Scientist: The target is the ATP synthase F1 complex delta/epsilon subunit N-terminal domain-containing protein from Katanobacteria: MLNTIPKDIKLFLNMQSQDRVFHKGGVETVTGLNDKGEFDILPQHANFISLVRNYIIIDKGLKTEKKFAIAKGILRTTKNRVDIFLD

The starting antibody Fv, numbered sequentially along each chain, is: VH: QVQLVQSGAEVKKPGASVKVSCKASGYTFTEYEIHWVRQAPGQGLEWMGRIDPLGGLTKYAPRLQDRVTMTRDTSTSTVYMELSSLRSEDTAVYYCARSQYPYEITGDDDEYWGQGTTVTVSS VL: DVVMTQSPLSLPVTLGQPASISCKSSQSVQLIPNFYLLNWFQQRPGQSPRRLIYKASNRDSGVPDRFSGSGSGTDFTLKISRVEAEDVGVYYCMQILHSPSTFGQGTRLEIK

Here is the predicted structure of the unmutated complex.
Amino acid sequence: MLNTIPKDIKLFLNMQSQDRVFHKGGVETVTGLNDKGEFDILPQHANFISLVRNYIIIDKGLKTEKKFAIAKGILRTTKNRVDIFLD
Amino acid sequence: QVQLVQSGAEVKKPGASVKVSCKASGYTFTEYEIHWVRQAPGQGLEWMGRIDPLGGLTKYAPRLQDRVTMTRDTSTSTVYMELSSLRSEDTAVYYCARSQYPYEITGDDDEYWGQGTTVTVSS
Amino acid sequence: DVVMTQSPLSLPVTLGQPASISCKSSQSVQLIPNFYLLNWFQQRPGQSPRRLIYKASNRDSGVPDRFSGSGSGTDFTLKISRVEAEDVGVYYCMQILHSPSTFGQGTRLEIK
């Protein structure tokens, strides 16, 4: 019995402030921090909006991991897209 | 190896414009910011602004914002700084510098500077 | 603009002795706890500036371990544990949290 293997589906991340583009492109995961704690955004995530503060992690635990210090921002997901707008 | 090579020295009259180029090589051009810094003779360093080559977004020092324009050409990996309405106090060495995004915690990428471009403004 | 004030502005030092340069900012350069957007640069005579220290205390590649940075909030220090002849030059602190980014006035280090 063979299980079907899902295709690789990536998130598209756009993370920017008014005057900088921090990341624009495909990522495996996005990790943020809000008042309830750390949370992960994976592919095929439902619509979601949150304040974020202190840090954002791209591809946590992978070779392509990047971690950014941030004061605050707004994270919004739609379909397989994550938009992060930083102050 | 990372290199930033700037265009040659310029002599200008007051009221003219100057456009200095900074050609980058040895790295992925769109992954790093480019800053422009100038130094008048015998003086300290003054930050002029920065450009993000990925999106072309800029930030300028307010003192210069009405006279400075920074652009990039991703096909040639080159940034440009143009300063208009030149005055004698604009006489300086102009540097470009490649910097990591300052907010990144992971990674430890070195900063690289161009060799400098002398701009002399005299009547 | 955030004013960066260095002291001393002129620093004559005997070879092999320690040197210390202070940098004070008119506003905090802390983004989040323990994250300070404060860099130190060296400019040797006739050369482009070179970053020595980033985020207050981290050395760039190839920077000797006799250079160290410390401080928090508004008060920062660059130390050279044993000054060598090649350390002659002007040293600048720079804050990059607040726009525009701003440099200190510079500290000229000389061998006496």

All structures and binding effects here are computed, not measured.

The first design combines heavy Y101F, heavy D109N and light I96D. Heavy Y101 hydrogen-bonds to the target's V21 backbone; the others make no steady contact. Is binding lost?

Colleague: No, a gain is predicted, and this becomes the template for further mutations. Heavy F101 trades the hydrogen bond for packing against target V21, F22 and F68. That hydrophobic patch may prefer a ring without a hydroxyl, though the other mutations, still out of contact, could contribute.

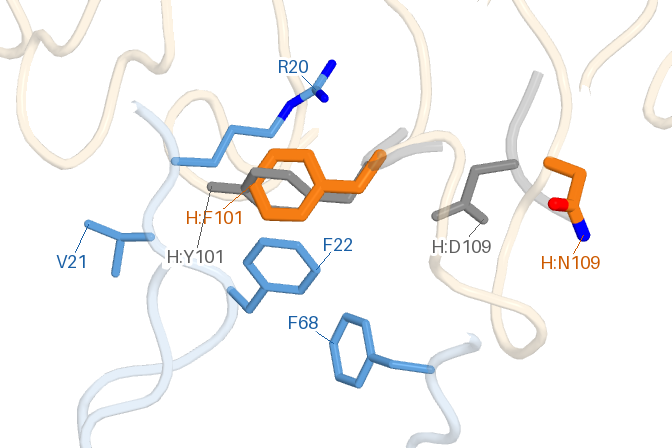
Heavy Y101F and D109N with target R20, V21, F22 and F68; old side chains are gray, new ones orange and target residues blue. Throughout, dashed lines are the polar contacts of just the one model drawn; a bond that most other predictions lack is treated as absent in the text.

Scientist: Heavy E104 rests against target F68, and light F35 against target A69. Briefly: heavy E104Y with light F35Y, and binding?

Colleague: Essentially no predicted effect, so the template stays. Both tyrosines keep those contacts, and heavy Y104 adds target K66. Heavy T106 loses packing with target K66 and K67, perhaps cancelling any gain.

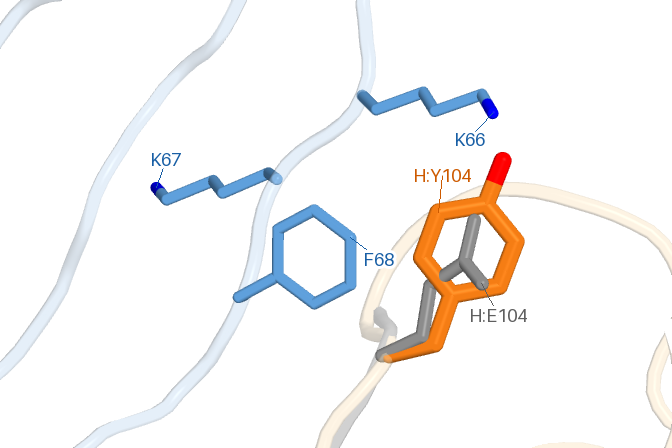
Heavy E104Y with target K66, K67 and F68.

Scientist: Heavy T58 grazes target D19, while heavy Y103 touches target R20 and F22 and pairs backbones with A69. How would you characterise heavy T58K with Y103W?

Colleague: Unfavourable: modelled binding suffers. Heavy K58 remains peripheral. Heavy W103 keeps the backbone bond but exchanges packing against target R20 for A69, so the larger ring may fit less well.

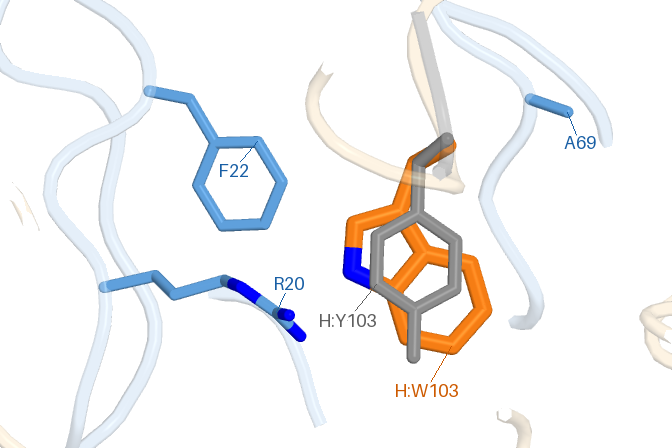
Heavy Y103W with target R20, F22 and A69.

Scientist: Heavy E104 touches target F68; heavy D108 has no steady partner. Would heavy E104D with D108P raise or lower binding relative to the template?

Colleague: Raise it, the predictions say, and this becomes the template. Heavy D104 keeps target F68 and adds a salt bridge to K66. The shorter acid may place its charge better, while the proline, making no contact, may stiffen the loop.

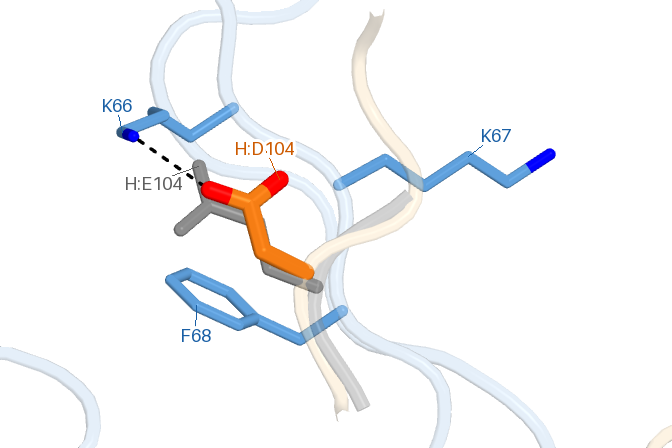
Heavy E104D with target K66, K67 and F68.

Scientist: Heavy R50 forms a salt bridge with target D19 and lies against the like-charged R20. Heavy T106 touches target K66 and bonds to K67's backbone. Is heavy R50D with T106E bad news?

Colleague: Yes, predicted binding suffers badly. The complex has no reliably modelled arrangement, so contacts cannot explain why.

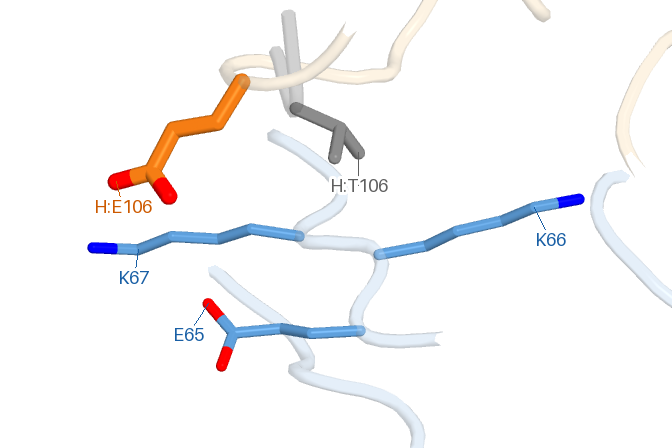
Heavy T106E with target E65, K66 and K67.

Scientist: Next come heavy F101L, P102V and Y103E. All three old residues touch target R20, both rings touch F22, and the phenylalanine reaches F68. Is binding lost?

Colleague: Yes, it is predicted to decline steeply. Heavy E103 gains a salt bridge to target R20, but heavy V102 only brushes that arginine and heavy L101 misses target F68. The charge pair apparently cannot replace the lost packing.

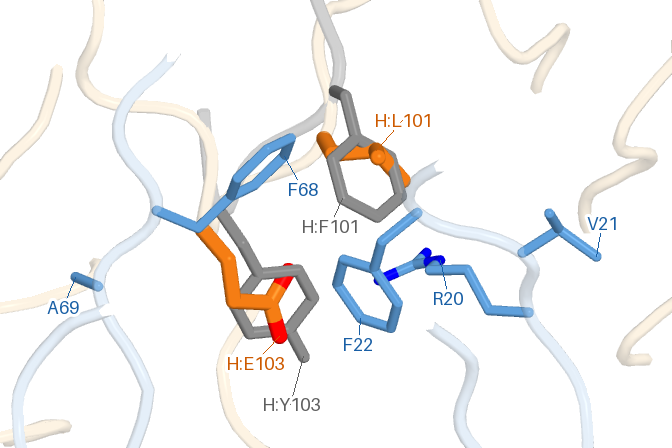
Heavy Y103E and F101L with target R20, V21, F22, F68 and A69.

Scientist: Heavy D52 grazes target V21, and heavy P102 sits against target R20. In brief, what does heavy D52N with P102F do?

Colleague: It greatly impairs computed binding. Heavy N52 bonds to target V21's backbone and heavy F102 still touches target R20, so the contacts explain little. Losing proline's rigidity, or an acid near that arginine, may matter.

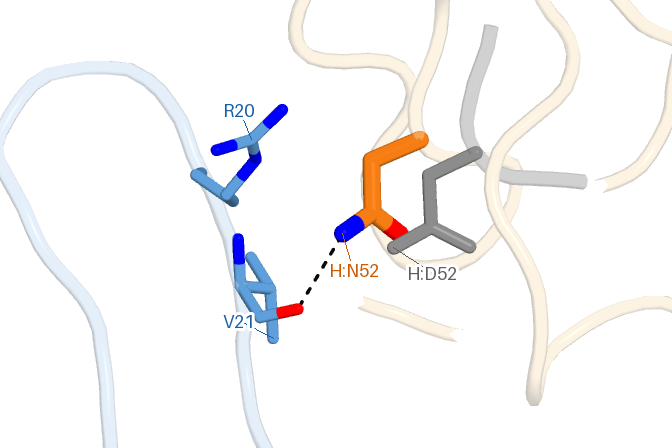
Heavy D52N with target R20 and V21.

Scientist: Characterise heavy F101Y with light Q30E and S101Y. Only heavy F101 currently makes steady contacts, with target R20, F22 and F68.

Colleague: Very unfavourable for predicted binding. Heavy Y101 regains its bond to target V21's backbone but leaves F68, while light Y101 hydrogen-bonds to target R20. Together with the first design, this suggests that packing outweighs extra hydrogen bonds here.

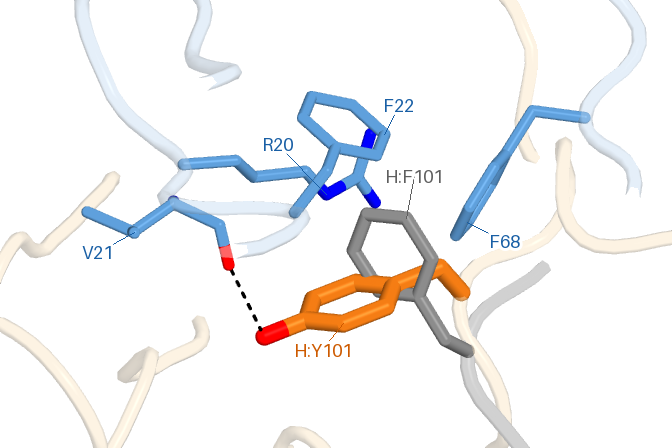
Heavy F101Y with target R20, V21, F22 and F68.

Scientist: Heavy R50 pairs with target D19 and, like heavy P102, touches target R20. Should heavy R50W with P102E raise or lower binding?

Colleague: A large fall is expected. Heavy W50 lies against target R20 and heavy E102 forms a salt bridge with it, but the bridge to target D19 disappears. That loss or a looser loop could be responsible.

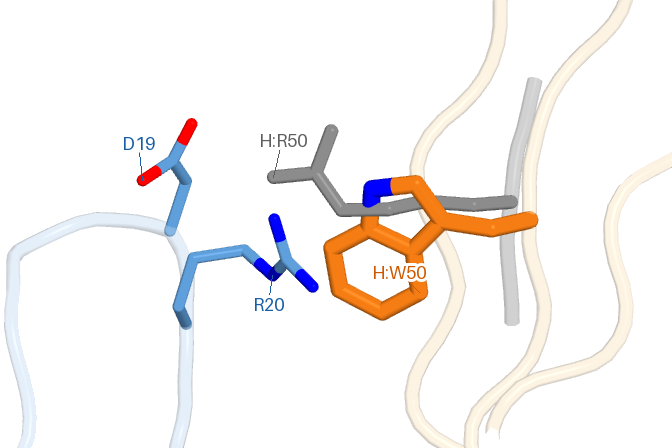
Heavy R50W with target D19 and R20.

Scientist: Take heavy R50K, heavy F101W and light D96K. The heavy residues both touch target R20 and between them reach D19, F22 and F68; light D96 skims target R20. Bad news?

Colleague: Yes, modelled binding drops sharply. Heavy W101 keeps the ring's contacts, heavy K50 keeps target D19 but leaves R20, and light K96 has no steady partner. Tryptophan's bulk or the charge reversal near target R20 might be the cost.

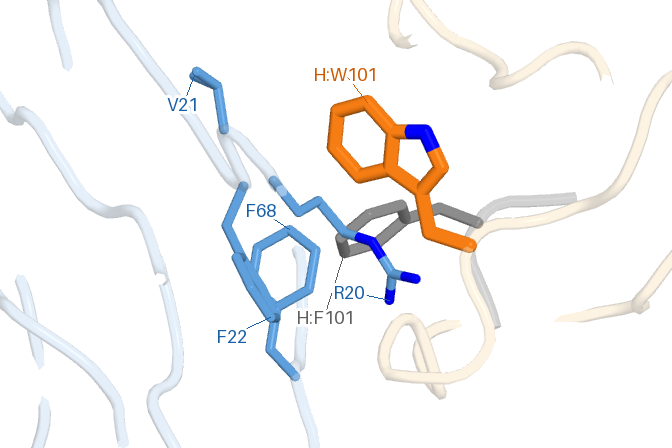
Heavy F101W with target R20, V21, F22 and F68.

Scientist: Is binding lost with heavy D52N, Y103E and T106S? On the target, the aspartate grazes V21, the tyrosine meets R20, F22 and A69, and the threonine meets K66 and K67.

Colleague: Yes, predicted binding declines. Heavy E103 pairs with target R20, and all three new residues bond to target backbone. However, heavy S106 loses target K66, heavy F101 loses target F68, and light L31 loses target I70 and A71. Thinner packing probably outweighs the polar gains.

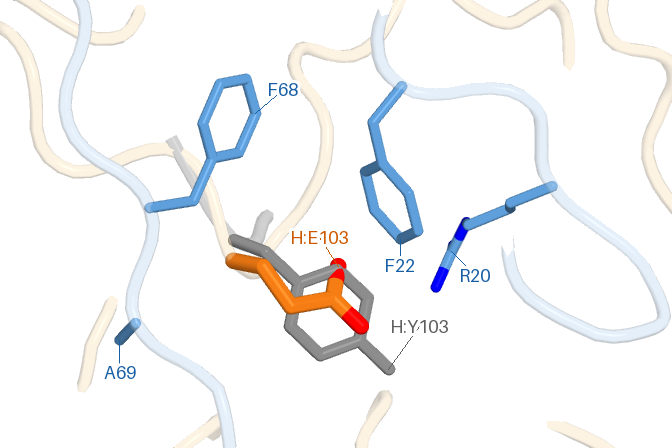
Heavy Y103E with target R20, F22, F68 and A69.

Scientist: Neither heavy T30 nor heavy D110 steadily touches the target. Briefly: heavy T30D with D110E?

Colleague: It improves computed binding and becomes the template. Neither new residue makes steady contact, so direct interactions don't explain the gain.

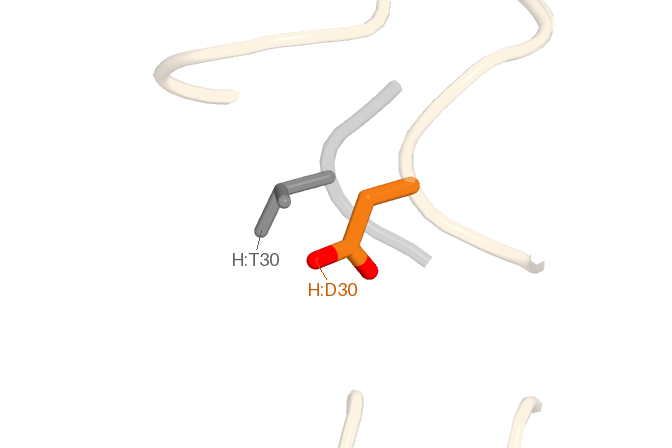
Heavy T30D, with no target residue near enough to draw.

Scientist: In this template, heavy D52 forms a salt bridge with target R20, and heavy F101 touches target R20, F22 and F68. Characterise heavy D52N with F101V.

Colleague: Strongly unfavourable, by prediction. Heavy N52 exchanges the bridge for contact with target V21, and heavy V101 falls short of target F68. Both lost charge and lost reach plausibly count.

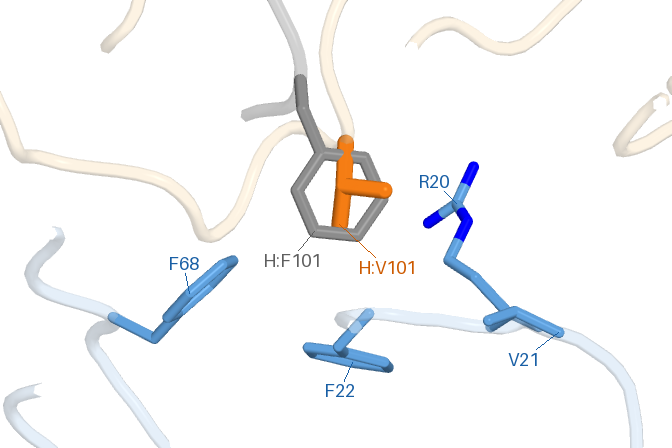
Heavy F101V with target R20, V21, F22 and F68.

Scientist: Would heavy D52Y, Y103I and T106N raise or lower binding? Their current target partners are, respectively, R20; F22 and A69; and K66 and K67.

Colleague: Lower it, according to the predictions. Heavy Y52 rests on target V21 without the salt bridge, while heavy I103 and N106 only skim the target. Their backbone bonds vanish, suggesting the loop loosens from the target's strand.

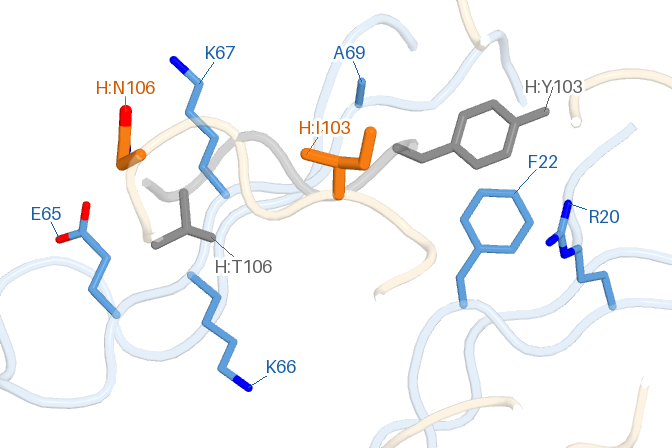
Heavy Y103I and T106N with target R20, F22, E65, K66, K67 and A69.

Scientist: Heavy E33 and D52 both pair with target R20, and heavy F101 spans target R20, F22 and F68. Frankly, are heavy E33D, D52Y and F101V bad news?

Colleague: Yes, expected binding suffers severely. Heavy D33 keeps its salt bridge, but heavy Y52 makes none and heavy V101 touches only target R20. Leaving both target aromatic rings probably adds to the damage.

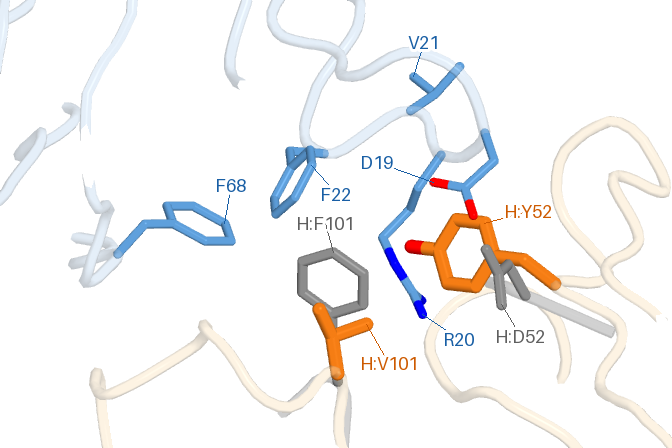
Heavy F101V and D52Y with target D19, R20, V21, F22 and F68.

Scientist: Is binding lost with heavy F101R, heavy T106V and light S99N? On the target, the phenylalanine covers R20, F22 and F68, the threonine meets K66 and K67, and the serine brushes D19.

Colleague: Yes, a large decline is predicted. Heavy R101 shifts to target V21, heavy V106 touches target K67 without bonding to it, and light N99 has no steady contact. A charged side chain likely suits the aromatic patch poorly.

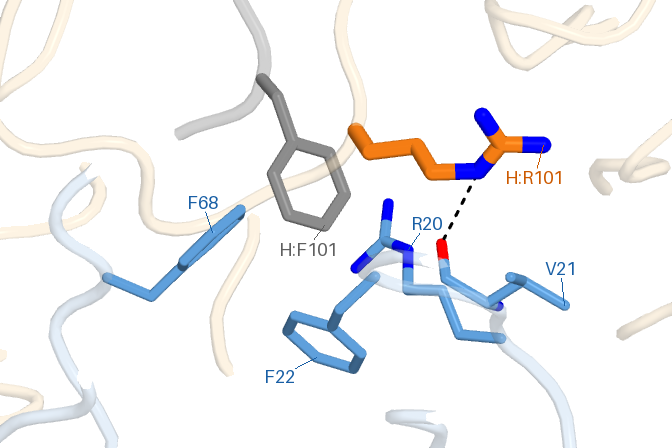
Heavy F101R with target R20, V21, F22 and F68.

Scientist: Which design is best overall?

Colleague: The one carrying heavy T30D, Y101F, E104D, D108P, D109N and D110E, plus light I96D. Its interface is confidently modelled, and its predicted binding is far better than at the start: VH: QVQLVQSGAEVKKPGASVKVSCKASGYTFDEYEIHWVRQAPGQGLEWMGRIDPLGGLTKYAPRLQDRVTMTRDTSTSTVYMELSSLRSEDTAVYYCARSQFPYDITGPNEEYWGQGTTVTVSS VL: DVVMTQSPLSLPVTLGQPASISCKSSQSVQLIPNFYLLNWFQQRPGQSPRRLIYKASNRDSGVPDRFSGSGSGTDFTLKISRVEAEDVGVYYCMQDLHSPSTFGQGTRLEIK

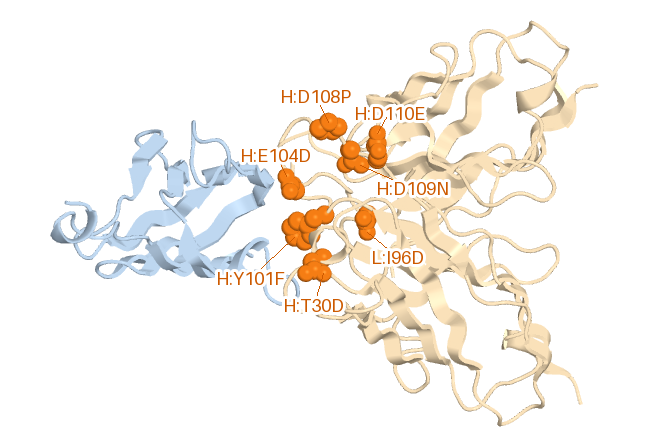
The final complex, with the target pale blue, the binder pale orange and side chains that differ from the start as orange spheres.

Scientist: What does this target want from a binder?

Colleague: The predictions favour surrounding target R20 with acids at heavy 33 and 52, alongside heavy R50 and P102. They favour phenylalanine at heavy 101 against target F22 and F68, and a short acid at heavy 104 for target K66. Heavy Y103, I105 and T106 hydrogen-bond to the target strand's backbone at K67 and A69, while hydrophobic light L31, I32 and F35 cover target A69 to A71 and N54.

The mutations come in groups, so individual preferences remain inferences. Still, the predictions argue against replacing heavy R50, D52, F101, P102, Y103 or T106, and against giving up packing merely to add a salt bridge or hydrogen bond.